# Side-chain changes in an antibody Fv against a Micrococcales ubiquitin-like domain

The target was a ubiquitin-like domain-containing protein from Micrococcales, possibly a single domain of it. Its site combined a helical face, a short stretch of strand and neighbouring loops.

Target sequence: MPDRHIDISLEFNGQQLDLRVPTAVTLLRLSELIGTVLAQRGIRMPPRWRLRLKDKALALGDYDVIDDFPVGDGDVFQVVSAAD

Starting Fv, with heavy (HC) and light (LC) chains: VH: QVQLVESGGGVVRPGRSLRLSCAASGFTFSDYEMNWVRQAPGKGLEWVAYINKYGGTKYYRDSVKGRFTISRDDSKNTLYLQMNSLRTEDTAVYYCARLKSGTTSSGGYLRAMDVWGLGTTVTVSS VL: DIVMTQSPLSLSVTPGEPASISCRSSQSVLSFQGINYLDWYLQKPGHSPQLLIYLASNRASGVPDRFSGSGSGTEYTLKISRVEAEDVGVYYCMQHREFPFTFGQGTKLEIK

This is the structural model for those sequences.
């Protein structure tokens, strides 16, 4: 059966957090889910931020569904500031 | 320099098909997400379809799902809209628009339909 | 679908005077990441739409600074500090927080 979740690392502020995330979601929805988890753990985020894949040439857009791309276990997402 | 030019519009009867083309020039077409937006005579703007830069993710407004297909050919710098089973309510000027996403020169985030084509007119009538 | 409601639908302005157009969404277009997925477009008579303001408050390249956008969540405003003759046309807000992307009805701006 296809796995609808993957194990990733989230990188921000020189720290890493390991997360298990769904993949049948857009990048925008994934960002919302991750943001909710970070908020629950009391982690302060920049006022405006985005997710970016680390060390891959793959540039996902807000509406790209994670399942449609070679994104899998062990991949790293970075939180980057989107402030003006 | 940066330009989008639509073609393929015309007058057709209900139930027929048309294929719209949108020729891109002056930018790296494969780096951009694309949209079709239409405007019925005397009416406002209505989003129709979206395609990501890889061609694998597509979204449609409900009223065109199953009838319209958005596609892209990056080797030809061209966006397409295949319109089947046309209805009178599909009568409109059709615009293609590129969706720019990225970092501005000041370091901020940009995501918007920043370049629009000239439009091509589709008229569906008995 | 997120419904975008513009007010007013039409306004007539004396050159040099300010104008204000509001846009209300039926649900929030502010993402959890703090980004308002709300743009403003102008369609001048006989022309294609052009981007004015992106992500609520950022002017697009080449747009005069008499145009400004503000708002968050469900309520957004486009202001023109001093209307000029070249500002005539129909103004649309659009949300792209979720599909389908939806436009407001448009606000026609005319010169008195």
């Amino acid at each position: 059966m296809p796995d609808r979740h993957i194990d990733i690392s989230l990188e921000f502020n020189g720290q890493q957090l390991d997360l298990r995330v769904p993949t049948a979601v857009t990048l925008l929805r994934l960002s919302e889910l991750i943001g909710t988890v970070l908020a629950q753990r009391g982690i302060r985020m920049p006022p405006r931020w985005r997710l970016r894949l680390k060390d891959k040439a793959l540039a996902l857009g807000d509406y790209d569904v994670i399942d449609d791309f070679p994104v899998g276990d062990g991949d790293v997402f970075q939180v980057v500031s989107a402030a003006d | 320099q940066v330009q989008l030019v639509e073609s393929g519009g015309g007058v057709v009867r209900p139930g027929r098909s048309l294929r719209l083309s949108c020729a891109a020039s002056g930018f790296t077409f494969s780096d951009y997400e694309m949209n079709w937006v239409r405007q019925a005579p005397g009416k406002g703007l209505e989003w129709v379809a979206y395609i990501n830069k890889y061609g694998g993710t597509k979204y449609y407004r409900d009223s065109v799902k199953g009838r319209f297909t958005i596609s892209r050919d990056d080797s030809k710098n061209t966006l397409y809209l295949q319109m089947n089973s046309l209805r009178t309510e599909d009568t409109a000027v059709y615009y293609c628009a590129r969706l720019k996403s990225g970092t501005t020169s000041s370091g901020g985030y940009l995501r918007a339909m920043d370049v629009w084509g000239l439009g091509t007119t589709v008229t569906v009538s008995s | 679908d997120i419904v975008m409601t513009q007010s007013p639908l039409s306004l007539s302005v004396t050159p040099g005077e300010p104008a204000s157009i509001s846009c209300r969404s039926s649900q929030s277009v502010l993402s959890f990441q703090g980004i308002n997925y709300l743009d403003w477009y102008l369609q001048k008579p006989g022309h294609s739409p052009q981007l004015l303001i992106y992500l609520a408050s950022n002017r697009a390249s080449g747009v005069p600074d008499r145009f400004s956008g503000s708002g968050s969540g469900t309520e957004y405003t486009l202001k023109i500090s001093r209307v000029e003759a070249e500002d005539v046309g129909v103004y649309y807000c659009m949300q792209h927080r979720e599909f389908p992307f939806t436009f407001g009805q448009g606000t026609k701006l005319e010169i008195k």

Numbering ran sequentially along each chain, without an antibody scheme. At the start, both chains surrounded target Y63 and reached D62, while LC CDR1 lay against target L28, S31, E32 and W49. Each trial altered the template, meaning the best design so far. All structures and outcomes here were computed predictions, not measurements.

## Trial 1: LC Q to M at position 33

LC Q33 rested against target S31 and W49, sharing a backbone hydrogen bond with W49. With methionine, predicted affinity increased, and this variant became the template. LC M33 kept those contacts and added target E32. LC F32 gained a backbone hydrogen bond to target E32 and contact with A39, while LC R97 left target L28. A flexible, nonpolar side chain probably fitted better between helix and strand.

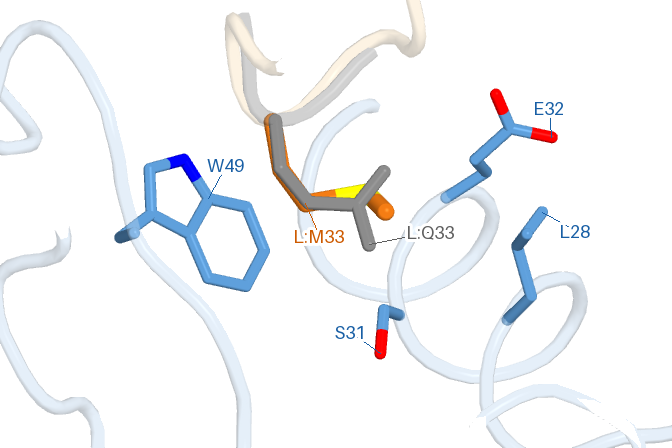
LC Q to M at position 33 (old side chain gray, new orange), with target L28, S31, E32 and W49 in blue. The close-ups each come from a single predicted structure, whose polar contacts are dashed; the text counts only contacts that most of the models share.

## Trial 2: LC G to A at position 34

LC G34 only grazed target P47 and R48. Alanine lowered predicted affinity sharply. No reliable complex was modelled, but the loop may have needed glycine's small size or backbone freedom.

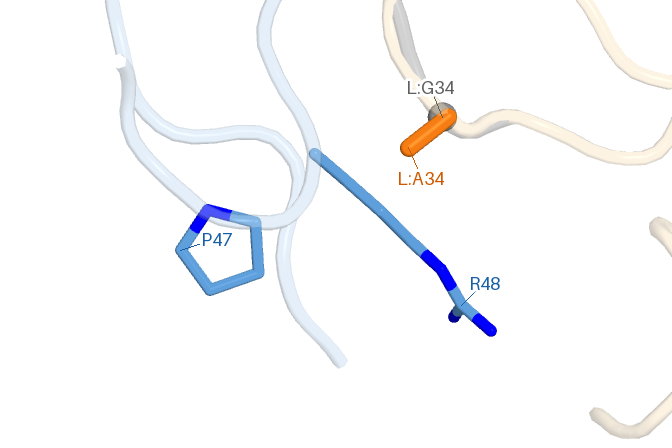
LC G to A at position 34, with target P47 and R48.

## Trial 3: HC Y to V at position 50

HC Y50 lay against target Y63. Predicted affinity was far lower with valine, and the binding geometry was uncertain. The short, branched side chain probably could not replace the ring's contact.

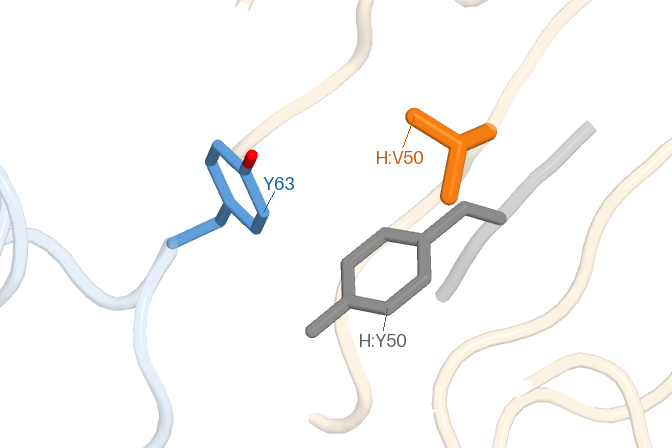
HC Y to V at position 50, with target Y63.

## Trial 4: LC S to R at position 31

LC S31 made marginal contact with target E32. Predicted affinity decreased with arginine. The Fv could not be placed with confidence; the added bulk may have disturbed LC CDR1 despite the favorable charge.

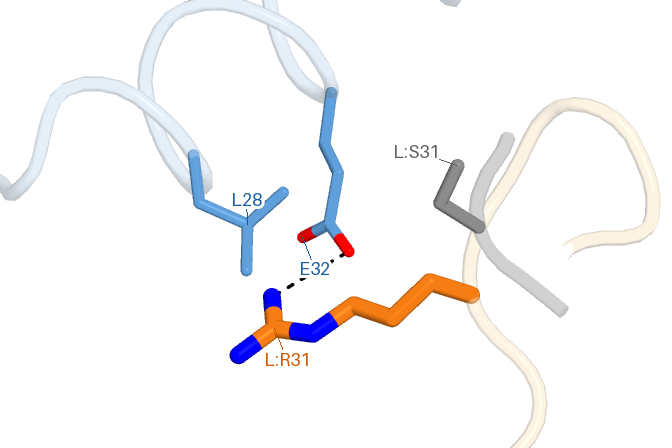
LC S to R at position 31, with target L28 and E32.

## Trial 5: LC I to L at position 35

LC I35 brushed target R48, W49 and A82. Leucine left predicted affinity about the same, so the template was retained. LC L35 settled against target R48, apparently too peripheral a contact to matter much.

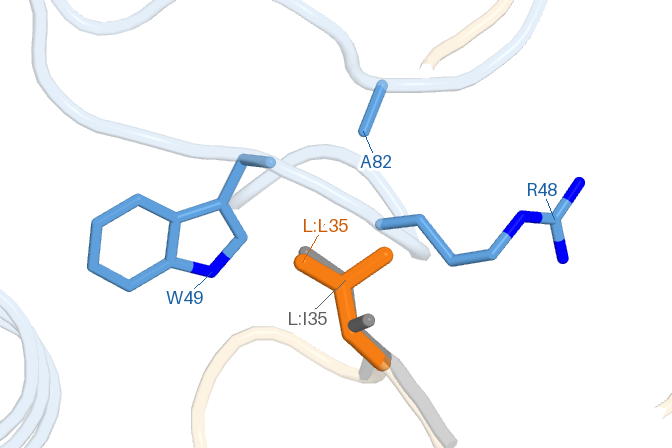
LC I to L at position 35, with target R48, W49 and A82.

## Trial 6: LC F to A at position 101

LC F101 pressed against target Y63. Alanine brought a large decrease in predicted affinity, and no dependable pose emerged. Removing the ring probably opened one wall of the pocket around that tyrosine.

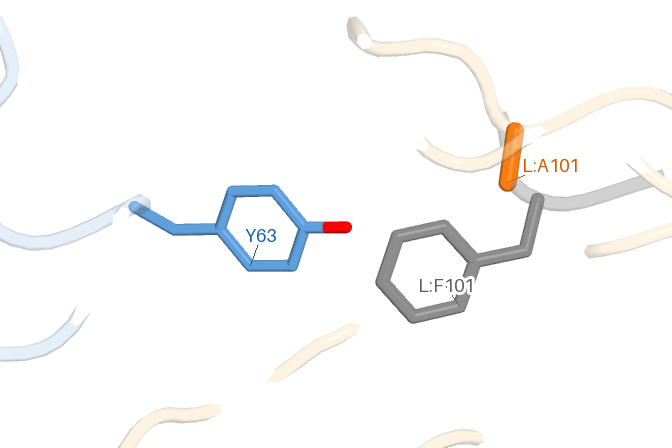
LC F to A at position 101, with target Y63.

## Trial 7: LC G to Q at position 34

The template's LC G34 sat just within reach of target P47 and R48. With glutamine, predicted affinity was much lower and the complex was poorly defined. Since a small nonpolar residue and a longer polar one fared alike, the likely requirement was glycine itself.

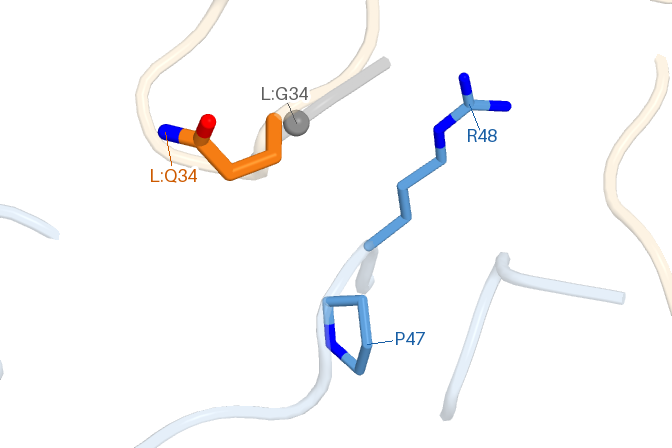
LC G to Q at position 34, with target P47 and R48.

## Trial 8: LC F to M at position 99

LC F99 was another ring touching target Y63. Predicted affinity was higher with methionine, and the change was carried forward. LC M99 preserved the contact. HC Y59 now lay against target Y63 and hydrogen-bonded to its backbone, and HC T57 hydrogen-bonded to target D64. The more pliable side chain may have let HC CDR2 settle closer.

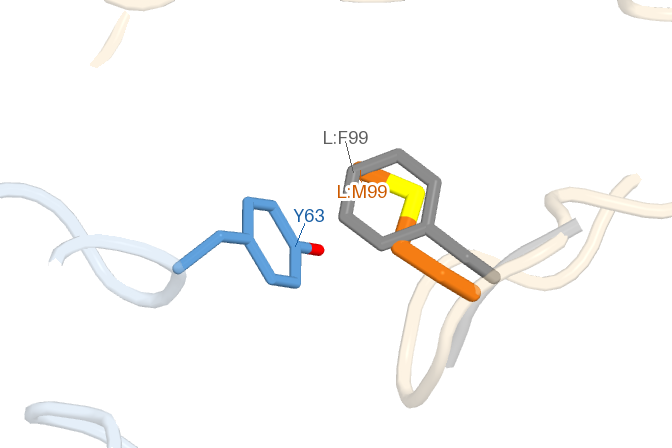
LC F to M at position 99, with target Y63.

## Trial 9: HC Y to I at position 59

HC Y59 held target Y63 through packing and a hydrogen bond to its backbone. Isoleucine decreased predicted affinity. HC I59 scarcely reached that residue and lacked a hydroxyl, suggesting that tyrosine's length, its hydrogen bond or both were useful.

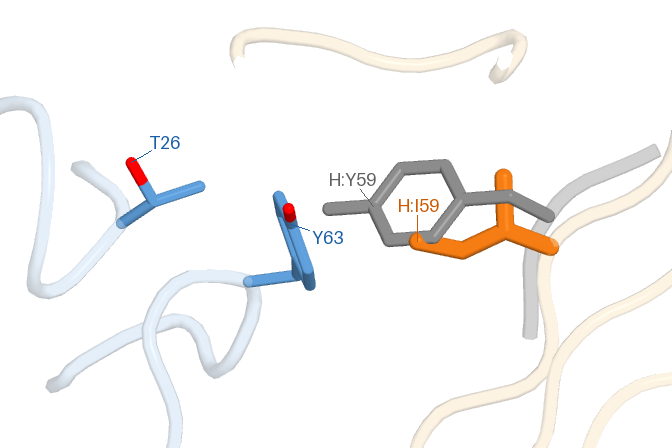
HC Y to I at position 59, with target T26 and Y63.

## Trial 10: HC E to R at position 33

HC E33 lightly touched target G61 and Y63. Predicted affinity fell steeply with arginine, and the model gave no trustworthy arrangement. A longer, positive side chain may have crowded the pocket or repelled HC R111, though no contacts were available to confirm this.

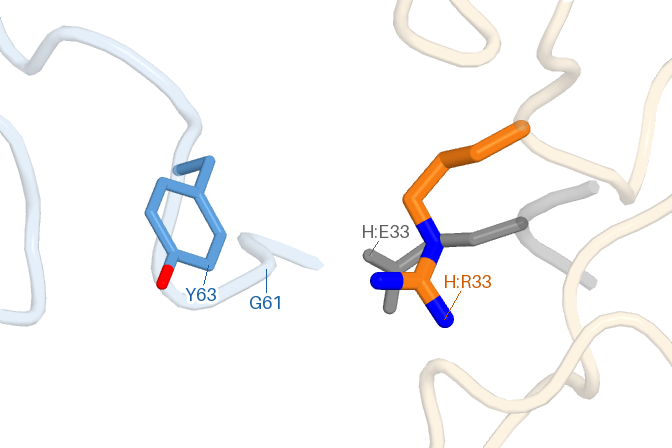
HC E to R at position 33, with target G61 and Y63.

## Trial 11: LC S to R at position 31

This change was repeated on the template containing LC M99, where LC S31 still skimmed target E32. Predicted affinity was far lower. This time a pose was obtained, with LC R31 touching target L28 and E32 and forming a salt bridge with the latter. However, hydrogen bonds were lost between the LC F32 backbone and target E32, and between HC T103 and target R50. Accommodating arginine apparently cost more than the salt bridge returned.

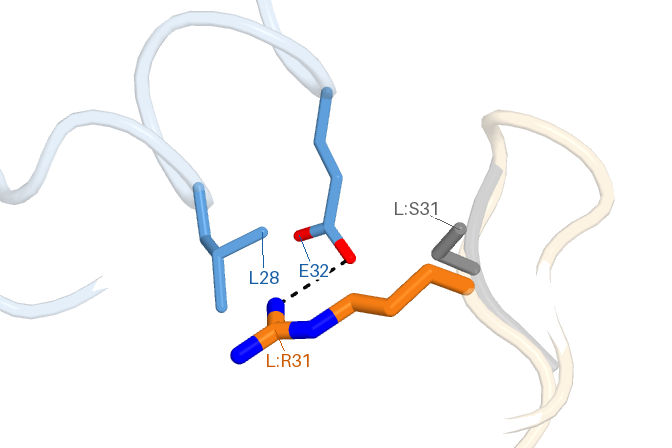
LC S to R at position 31, with target L28 and E32.

## Trial 12: LC M to R at position 33

LC M33 contacted target S31, E32 and W49 and paired with the W49 backbone. Arginine greatly decreased predicted affinity. LC R33 kept the backbone pairing but traded target E32 for R50 and a salt bridge with D62. HC Y109 gained a hydrogen bond to target D62, while LC F32 lost its backbone bond to target E32. As methionine also outranked glutamine, this niche probably disfavored burial of polar or charged groups.

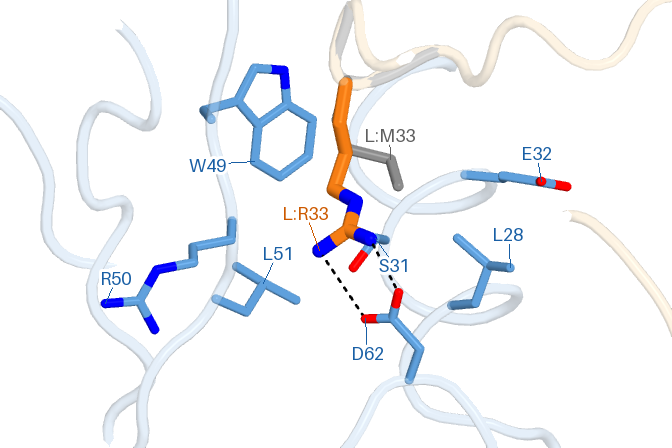
LC M to R at position 33, with target S31, E32, W49, R50 and D62 among the residues drawn.

## Trial 13: HC G to I at position 56

HC G56 had no consistent contact with the target. With isoleucine, predicted affinity increased greatly, and the variant became the template. HC I56 took over contact with target F69 from HC Y54, and HC T57 now also packed against target D64. Covering the aromatic ring with a branched, hydrophobic side chain probably supplied the gain.

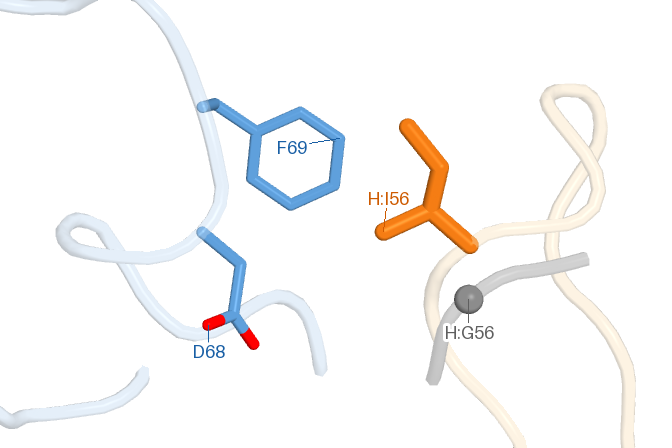
HC G to I at position 56, with target D68 and F69.

## Trial 14: LC Y to F at position 37

LC Y37 touched target L28 and D62 and hydrogen-bonded to D62. Phenylalanine gave lower predicted affinity. LC F37 kept only the contact with target L28, and LC F32 lost its backbone bond to target E32. HC Y109 hydrogen-bonded to target D62 and LC I35 met target R48, but these apparently did not make up for the missing hydroxyl.

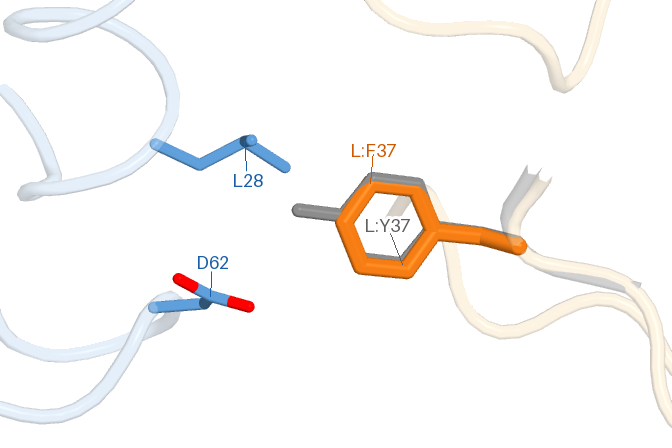
LC Y to F at position 37, with target L28 and D62.

## Trial 15: HC G to T at position 107

HC G107 had only a glancing contact with target A83. Predicted affinity was essentially unchanged with threonine, and the template kept glycine. HC T107 formed no lasting target contact, suggesting that it faced solvent.

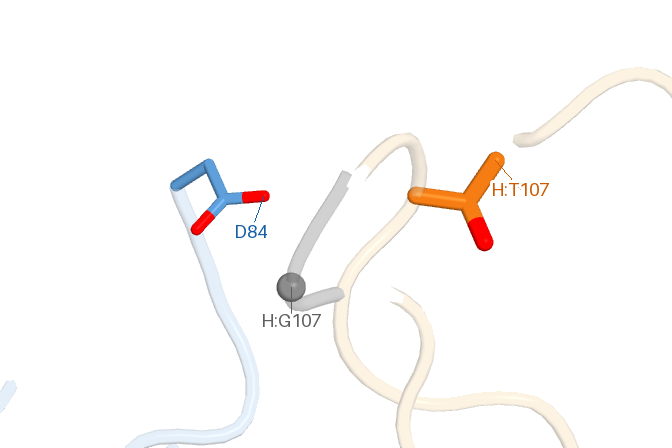
HC G to T at position 107, with target D84 and the old binder overlaid on the new pose.

## Trial 16: HC G to Q at position 107

The same HC G107, at the edge of target A83, was changed to glutamine. Predicted affinity stayed about level, and the change was not adopted. HC Q107 likewise found no steady partner, consistent with a tolerant position outside the interface core.

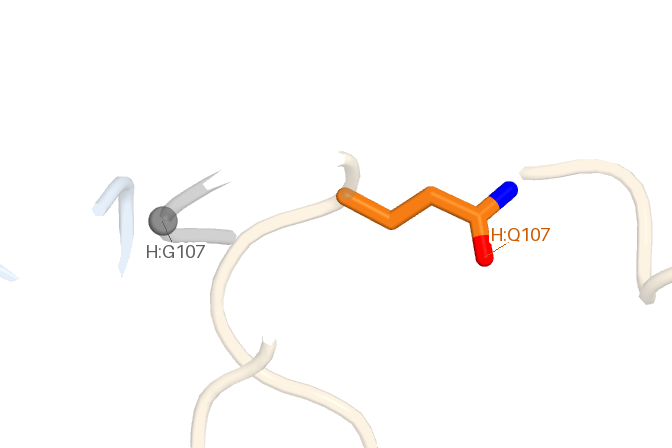
HC G to Q at position 107, with the old binder overlaid on the new pose and no target residue near enough to draw.

## The final design and what the predictions favored

The best design came from trial 13 and combined LC Q to M at position 33, LC F to M at position 99 and HC G to I at position 56. Its predicted affinity was far higher than that of the start, and its interface was modelled with confidence.

Final sequence: VH: QVQLVESGGGVVRPGRSLRLSCAASGFTFSDYEMNWVRQAPGKGLEWVAYINKYGITKYYRDSVKGRFTISRDDSKNTLYLQMNSLRTEDTAVYYCARLKSGTTSSGGYLRAMDVWGLGTTVTVSS VL: DIVMTQSPLSLSVTPGEPASISCRSSQSVLSFMGINYLDWYLQKPGHSPQLLIYLASNRASGVPDRFSGSGSGTEYTLKISRVEAEDVGVYYCMQHREMPFTFGQGTKLEIK

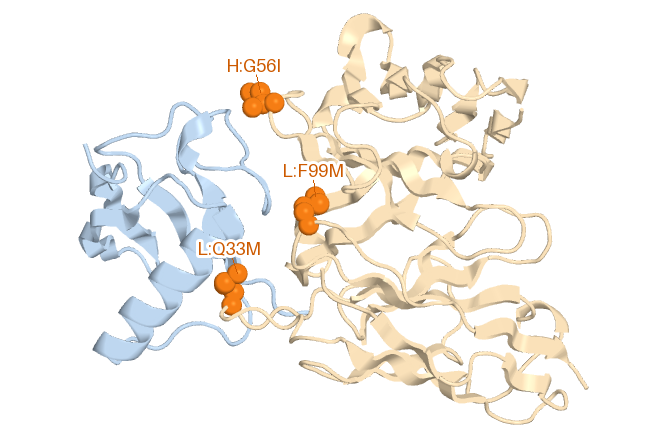
The final complex, with the target pale blue, the binder pale orange and side chains differing from the start as orange spheres.

The predictions favored enclosing target Y63 with aromatic side chains at HC 50, HC 59 and LC 101, alongside a flexible methionine at LC 99. The flanking aspartates took polar partners: the LC Y37 hydroxyl and HC R111 for target D62, and HC N52 and T57 for target D64. Of those partners, only LC Y37 was varied. On either side of this core, nonpolar packing was preferred, with HC I56 on target F69 and LC M33 between the target helix and W49.

The predictions disfavored replacing those rings with smaller aliphatic groups, removing the LC Y37 hydroxyl or adding a side chain to LC G34. They also disfavored arginine at HC 33, LC 31 and LC 33, even where it formed a salt bridge. LC 35 and HC 107 tolerated the changes tried, with no clear gain in predicted affinity.